Scientist: A phenylalanine on a strand, in a site rich in arginines, stands out on this target, a phosphonate metabolism protein from an unclassified Paracoccus. The binder is an 88-residue helical minibinder.

Target sequence: MRLAIYWAPPPGQLDDLAGRWLSGEDIGTTGLPRPQRDLVAAPARYGFHGTIKAPFRLAEGCSIATIESRMERLCASLAPVALPAMQLACEAGFVALRPVAPSEALARLALAVVRHLDDLRAPLTATEIARRRPESLSPRQRGNLDRWGYPHVAEDFRFHLTLTGPVDGAEGRAIVAALAPILQPALPRPFPIDRLCLFQQPEGGRFRQIGVWSLTGTAKG

Starting binder: MSKRKRKREDKEFKKDAKEFIKLFNEFFKDSKVYDKMKEFVKKNFGNKENRRKLIEFLFEELDDGDMEEMMMYYQTLKELFEEVDEDE

The predicted pose of the binder on its target:
């Protein structure tokens, strides 16, 4: 059993369009390079979300109730973040919605979540460490792996809302062209990160949302 | 292509893909396995269609990461396929 802290959209136009896209429903795309069901198979397993704290196992002696209580207090202390804009792009072989520029405020928010929940995280096993391929990480990313159990935090944090599994460059361009007329108009400007969600993956199962909290803290000047 | 021939080819693909997944999982533990993976791909996954199917199969079977982990898997497979093609 694993937990994750994700951003997921509230009910509304973006949630509806992205959910239908990932479920294989026709949202009006034309010019897809392969059947939609094949393109969405990977991200459909997770649902439409952005990672704030990557999947982790609970420390011994901690329960779901432990992290739910912590999330309530944490979200009451954290200010929401407004991203200037999100854009559809294909990077590293995946089509996703991504911030048009890195957000230091979002990276600080994500690190605050990672830091405040770290005592609830089980230590990585040798197998889990090996899967992150530490020999391929920068010294900073290796330090993050050692300290937080995940290499892509703080300066290495990247926020993305994945819409496809792996595609080649020509496929990616075609998919972006097909989705942009439909999804771009549904993107809020600014794009609000004003809630955090707790997701649970039961043994042998899929990640599903089990809790959501509004960010109601006040921004520090 | 006949229904019987297609069914036989699908069975052979799944068998080879499952063997590759065993090697791929061992690679996380022992980097020396990389040469074995390369030879296995050269022998059994020489064409683009089978490589695309292998990528898809691998992601379905290894469903255990966030998207950063999946990007890492994809990058490893791309490098492996490129090295196999360069050795030909």
């Amino acid at each position: 059993m694993r937990l994750a802290i994700y951003w997921a959209p509230p009910p509304g136009q973006l949630d509806d369009l992205a959910g239908r896209w990932l479920s294989g429903e026709d949202i009006g795309t034309t010019g897809l390079p392969r059947p939609q069901r094949d393109l969405v198979a990977a991200p459909a397993r997770y649902g439409f979300h952005g990672t704030i704290k990557a999947p982790f196992r609970l420390a011994e002696g901690c329960s779901i109730a432990t992290i739910e209580s912590r999330m309530e207090r944490l979200c009451a202390s954290l200010a929401p973040v407004a991203l200037p804009a999100m854009q559809l792009a294909c990077e590293a072989g995946f089509v996703a919605l991504r911030p048009v520029a890195p957000s230091e405020a979002l990276a600080r928010l994500a690190l605050a979540v990672v830091r405040h929940l770290d005592d609830l995280r089980a230590p990585l096993t040798a197998t889990e460490i090996a899967r992150r391929r530490p020999e391929s990480l920068s010294p900073r990313q290796r330090g993050n792996l050692d300290r937080w159990g995940y290499p892509h935090v703080a300066e290495d944090f990247r926020f993305h809302l994945t819409l496809t599994g792996p595609v080649d460059g020509a496929e990616g361009r075609a998919i972006v062209a097909a989705l942009a007329p439909i999804l771009q108009p549904a993107l809020p400007r600014p794009f609000p990160i004003d809630r955090l969600c707790l997701f649970q993956q039961p043994e042998g199962g899929r990640f599903r949302q089990i809790g959501v909290w509004s960010l109601t803290g006040t921004a520090k000047g | 292509m006949s229904k019987r021939k297609r069914k036989r080819e699908d069975k052979e693909f799944k068998k080879d893909a499952k063997e590759f997944i065993k090697l791929f999982n061992e690679f996380f533990k022992d980097s020396k396995v990389y040469d074995k993976m390369k030879e296995f791909v050269k022998k059994n996954f020489g064409n683009k269609e089978n490589r695309r199917k292998l990528i898809e199969f691998l992601f379905e079977e290894l469903d255990d990461g966030d998207m950063e982990e999946m990007m890492m898997y994809y990058q490893t497979l791309k490098e492996l396929f490129e090295e196999v093609d360069e050795d030909e």

Colleague: That is the target's Phe94. All the structures here are computed, so every effect on binding is a prediction, not a measurement.

Scientist: What does F59R do? The binder's Phe59, in helix 3, rests on the target's Phe94 and Pro166.

Colleague: It is predicted to weaken binding. Arg59 lies against the target's Ala41 instead, and the binder's Met67 also loses Phe94. A charged chain is probably a poor replacement for a ring on this nonpolar patch.

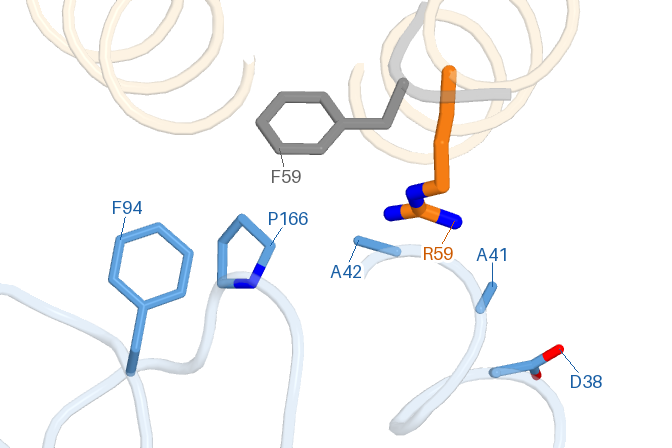
F59R near the target's Ala41, Phe94 and Pro166, with the old side chain gray, the new one orange and target residues blue. The close-ups each come from a single predicted structure, whose polar contacts are dashed; a bond that most other predictions lack is treated as absent in the text.

Scientist: And F59V/D66F? The binder's loop residue Asp66 forms a salt bridge with the target's Arg132, hydrogen-bonds to Tyr150 and touches Pro55.

Colleague: This design is predicted to bind worse. The binder shifts, with Val59 against the target's Arg45, away from Phe94. Phe66 keeps Asp66's neighbors but cannot make its polar bonds. Either loss could be responsible.

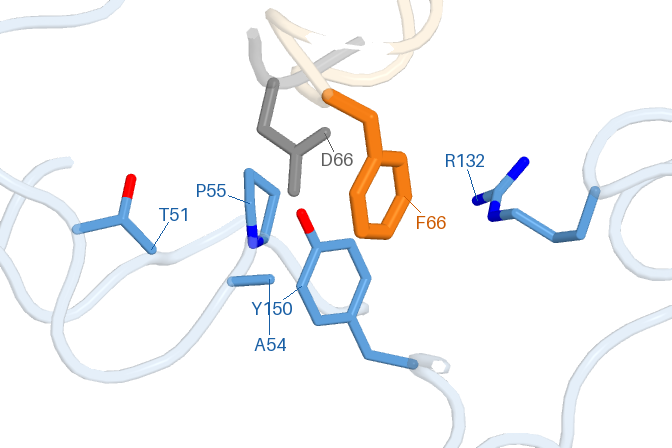
D66F with the target's Pro55, Arg132 and Tyr150.

Scientist: What about M71Q? The binder's Met71, in helix 4, also leans on the target's Phe94.

Colleague: It is predicted to be harmless, with no real gain. Gln71 still meets the ring, so a flexible polar chain of similar length seems to suffice. The starting sequence remains the working design.

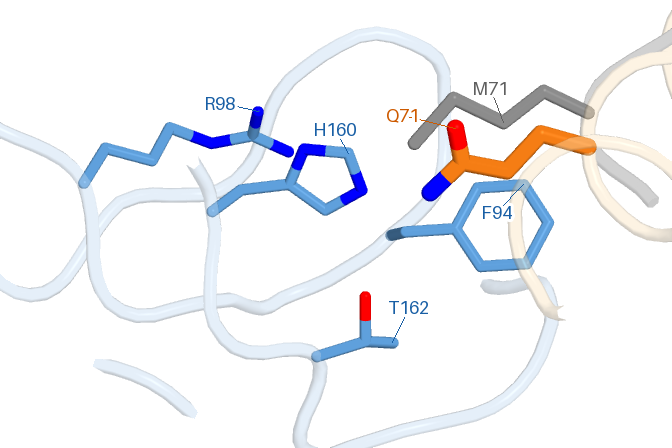
M71Q beside the target's Phe94.

Scientist: How about F28H/M71L? That pairs the same position with the binder's Phe28, in helix 1, which lies along the target's Arg131.

Colleague: The predicted effect is negative. The binder has no reliable placement, so there are no contacts to explain the result or assign it to either substitution.

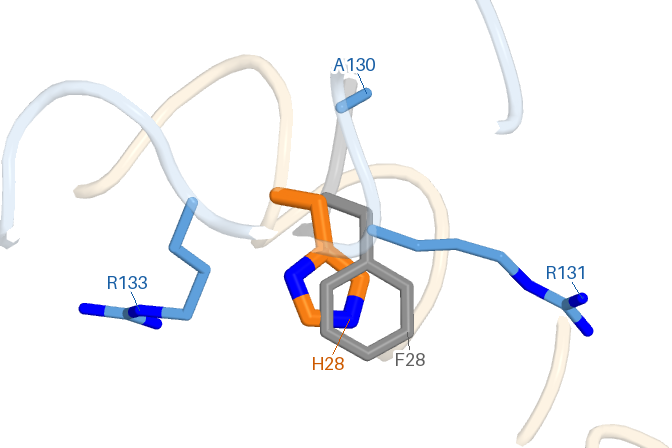
F28H near the target's Arg131 and Arg133.

Scientist: What happens with D64G? The binder's Asp64, in the loop, pairs with the target's Arg131 and bonds through the backbone to Arg2.

Colleague: It is predicted to improve binding, and this becomes the working design. Gly64 makes a backbone hydrogen bond to the target's Tyr46, and the binder's Tyr74 gains a bond to the backbone of Val167. Glycine allows unusual backbone angles, which may help the loop settle enough to outweigh the lost salt bridge.

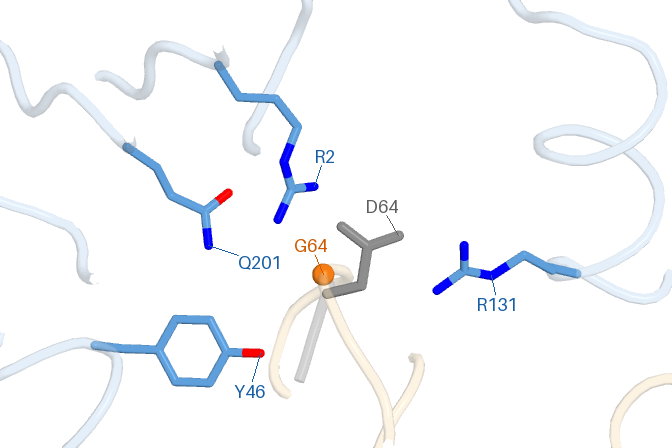
D64G with the target's Arg2, Tyr46 and Arg131.

Scientist: Take M67S/M70W, in helix 4. The binder's Met67 contacts the target's Phe94 and Thr162, while Met70 contacts Ala42 and Tyr46.

Colleague: The pair is predicted to impair binding severely. Ser67 hydrogen-bonds to the target's His160 and Trp70 to Tyr46, but the packing of position 67 on Phe94 and Thr162 is gone. The new bonds apparently cannot make up for that, though tryptophan's bulk may also contribute.

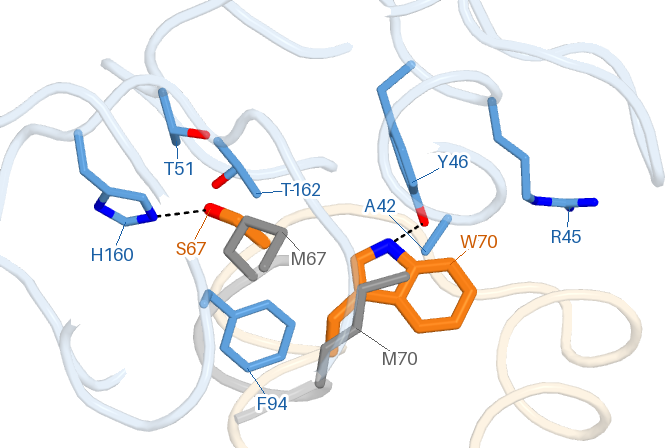
M67S/M70W among the target's Tyr46, Phe94, His160 and Thr162.

Scientist: And M72Q? Further along that helix, Met72 lies against the target's Arg132 and Arg133.

Colleague: Predicted binding is essentially unchanged, and the working design keeps methionine. Gln72 only grazes the target, and some contacts elsewhere drop out, including the bond from the binder's Tyr74 to Val167. Methionine's packing here seems dispensable.

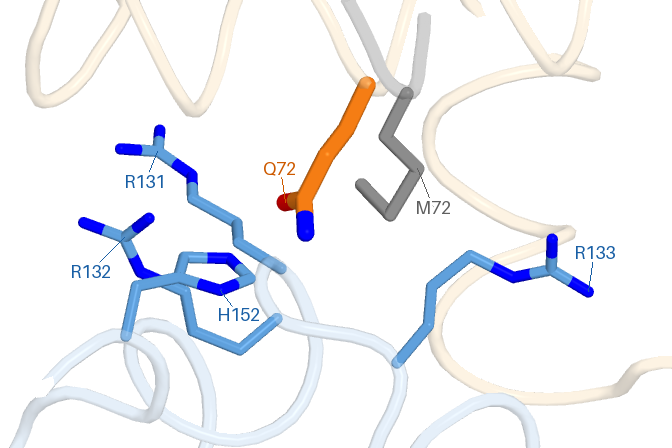
M72Q near the target's Arg132 and Arg133.

Scientist: What of I55D/M67R? The binder's Ile55, in helix 3, sits on the target's Pro166, and Met67 on Phe94 and Thr162.

Colleague: This design is predicted to bind far worse, and its position on the target is uncertain. Putting charges at nonpolar contacts is a plausible cause, but the substitutions cannot be separated.

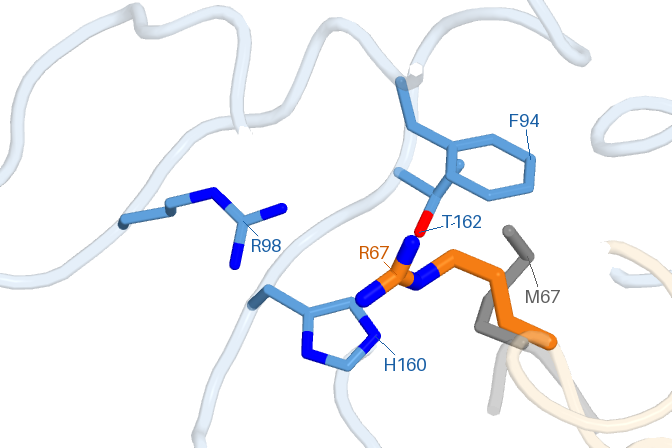
M67R with the target's Phe94, His160 and Thr162.

Scientist: Then M67P/Y74W? Along with Met67, this changes the binder's Tyr74, which covers the target's Phe94 and Pro166 and bonds to Val167.

Colleague: The predicted effect is strongly negative. Pro67 makes only glancing contact. Trp74 keeps the packing but bonds to the backbone of the target's Ala92 instead. Proline's short reach is a likely cause, although tryptophan may share the blame.

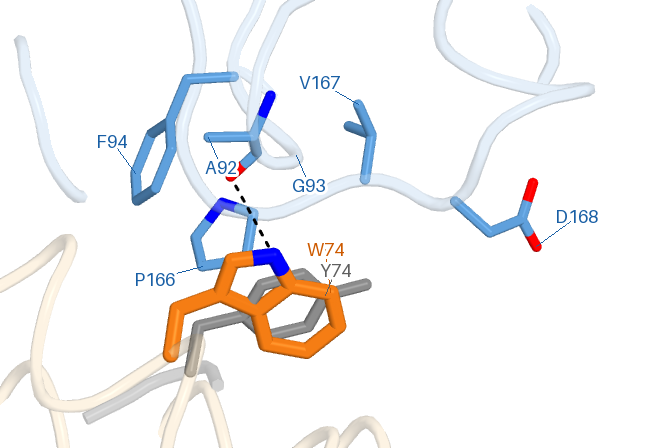
Y74W with the target's Ala92, Phe94, Pro166 and Val167.

Scientist: How does R52I/L62A fare? The binder's Arg52, in helix 3, pairs with the target's Glu171 but sits close to the like-charged Arg34. Its loop residue Leu62 bonds through the backbone to Arg45.

Colleague: It is predicted to be very harmful. Ile52 has no lasting contact, Ala62 just brushes the target's Arg131, and the binder's Phe59 loses Phe94. Any relief from repulsion may be outweighed by the lost salt bridge or a less well supported loop.

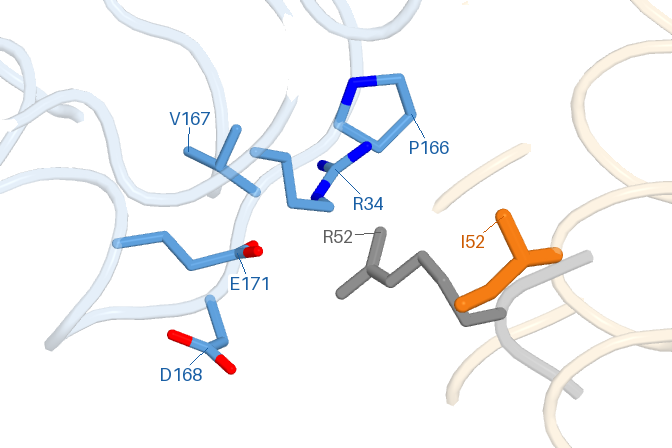
R52I near the target's Arg34 and Glu171.

Scientist: And E56D/E69L? The binder's Glu56, in helix 3, pairs with the target's Arg34 but lies near the acidic Asp38. Glu69, in helix 4, pairs with Arg132.

Colleague: Together they are predicted to strengthen binding, and both enter the working design. Asp56 scarcely reaches the target's Arg34, while Leu69 lies against Arg131 and Arg132. Leucine may suit the hydrocarbon stems of those arginines, and the shorter acid may ease repulsion from Asp38. Neither can be credited alone.

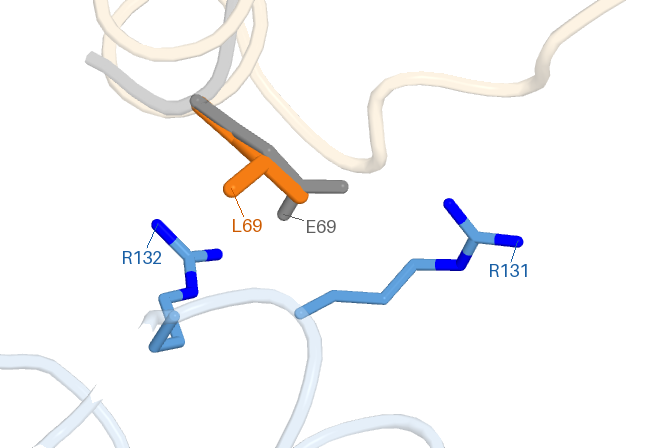
E69L beside the target's Arg131 and Arg132.

Scientist: What about R52I/M67F? The binder's Arg52 still meets the target's Arg34 and Glu171, and Met67 now touches Tyr46 as well as Phe94 and Thr162.

Colleague: The design is predicted to bind much worse, with no dependable arrangement of the complex. A rigid ring may not fit where methionine does, but R52I also appears in an earlier large setback, so the cause stays open.

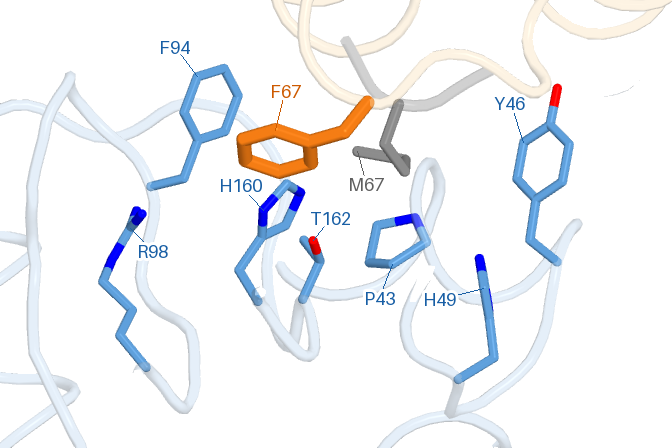
M67F among the target's Tyr46, Phe94 and Thr162.

Scientist: Consider F27S/E68G. The binder's Phe27, in helix 1, rests on the target's Arg133. Glu68, in helix 4, pairs with Arg158 and touches Tyr150, His152 and His160.

Colleague: These substitutions are predicted to impair binding. Ser27 makes no consistent contact, and Gly68 only skims the target's Tyr150. Lost packing and the missing salt bridge could both matter, and glycine may also loosen the helix.

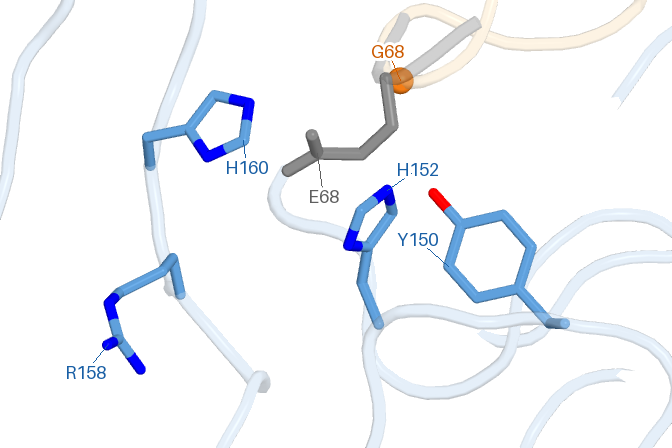
E68G with the target's Tyr150, His152, Arg158 and His160.

Scientist: What does E60Q/L62F do? The binder's Glu60, in helix 3, and Leu62 both have only faint contact with the target's Arg45 at this stage.

Colleague: The pair is predicted to be helpful and joins the working design. Gln60 rests on the target's Ala41 and makes a backbone hydrogen bond with Arg45, while Phe62 makes such bonds with Arg45 and Tyr46. The binder's Asp63 gains a bond to Gln201 and Gly65 to Tyr6, although some other loop contacts go. A better seated loop is the likely reason, with each substitution's share unknown.

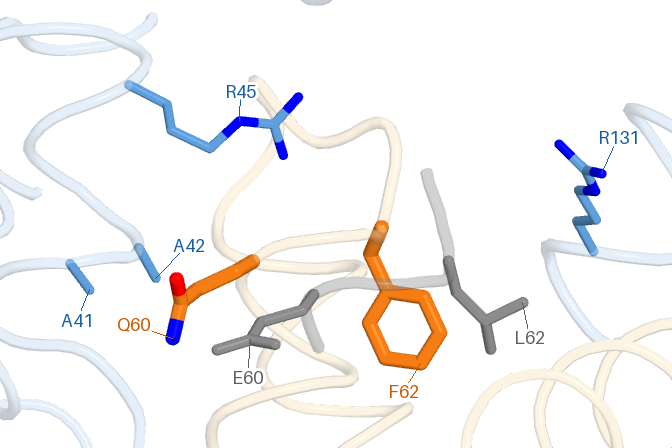
E60Q/L62F near the target's Ala41 and Arg45.

Scientist: And M67R/E68S? The binder's Met67 now nestles against the target's Phe94, His160 and Thr162. Glu68 touches His152, pairs with Arg158 and bonds to His160.

Colleague: The predicted effect is negative. Of its partners, position 67 keeps only His160. Ser68 bonds to the target's Tyr150 and His152, but the salt bridge is gone. Again, new hydrogen bonds seem not to repay lost packing and charge pairing.

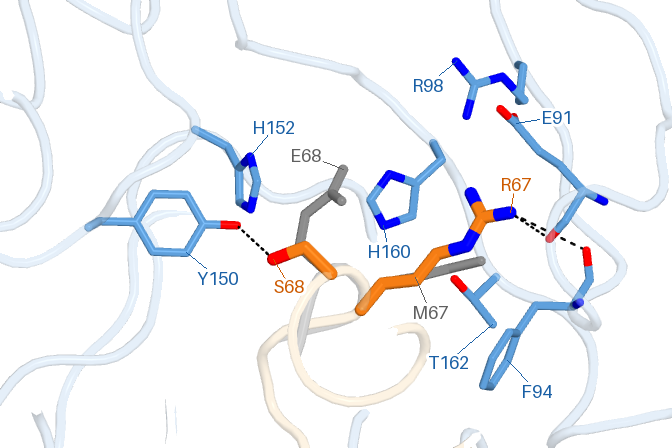
M67R/E68S with the target's Phe94, Tyr150, His152 and His160.

Scientist: Which design is best overall?

Colleague: The one carrying E56D/E60Q/L62F/D64G/E69L. It is predicted to bind far better than the start, with a confidently modeled interface in which the binder's Asp56 does pair with the target's Arg34.

Final binder: MSKRKRKREDKEFKKDAKEFIKLFNEFFKDSKVYDKMKEFVKKNFGNKENRRKLIDFLFQEFDGGDMELMMMYYQTLKELFEEVDEDE

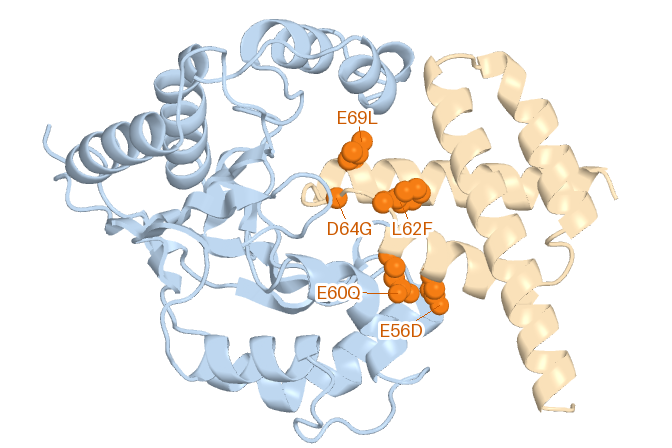
The final complex, with the target pale blue, the binder pale orange and side chains that differ from the start as orange spheres.

Scientist: So what does this target want from a binder?

Colleague: The predictions favor nonpolar cover for the target's Phe94 and Pro166, supplied by the binder's Ile55, Phe59, Met67, Met70 and Tyr74. Every design replacing Met67 is predicted to bind worse, though each carries a second substitution. Positions 71 and 72 each tolerate glutamine.

They also favor a loop whose backbone bonds to the target's Arg45 and Tyr46, with glycine at binder position 64 and the Gln60 and Phe62 pair beside it. The target's arginines take a mix of partners: acids at binder positions 66 and 68 for Arg132 and Arg158, and nonpolar packing from Phe27, Phe28 and Leu69 along Arg131 to Arg133.

The predictions argue against charged or small side chains at binder positions 59 and 67. Less certainly, since those changes come only in pairs, they argue against giving up the binder's Arg52, Asp66 or Glu68.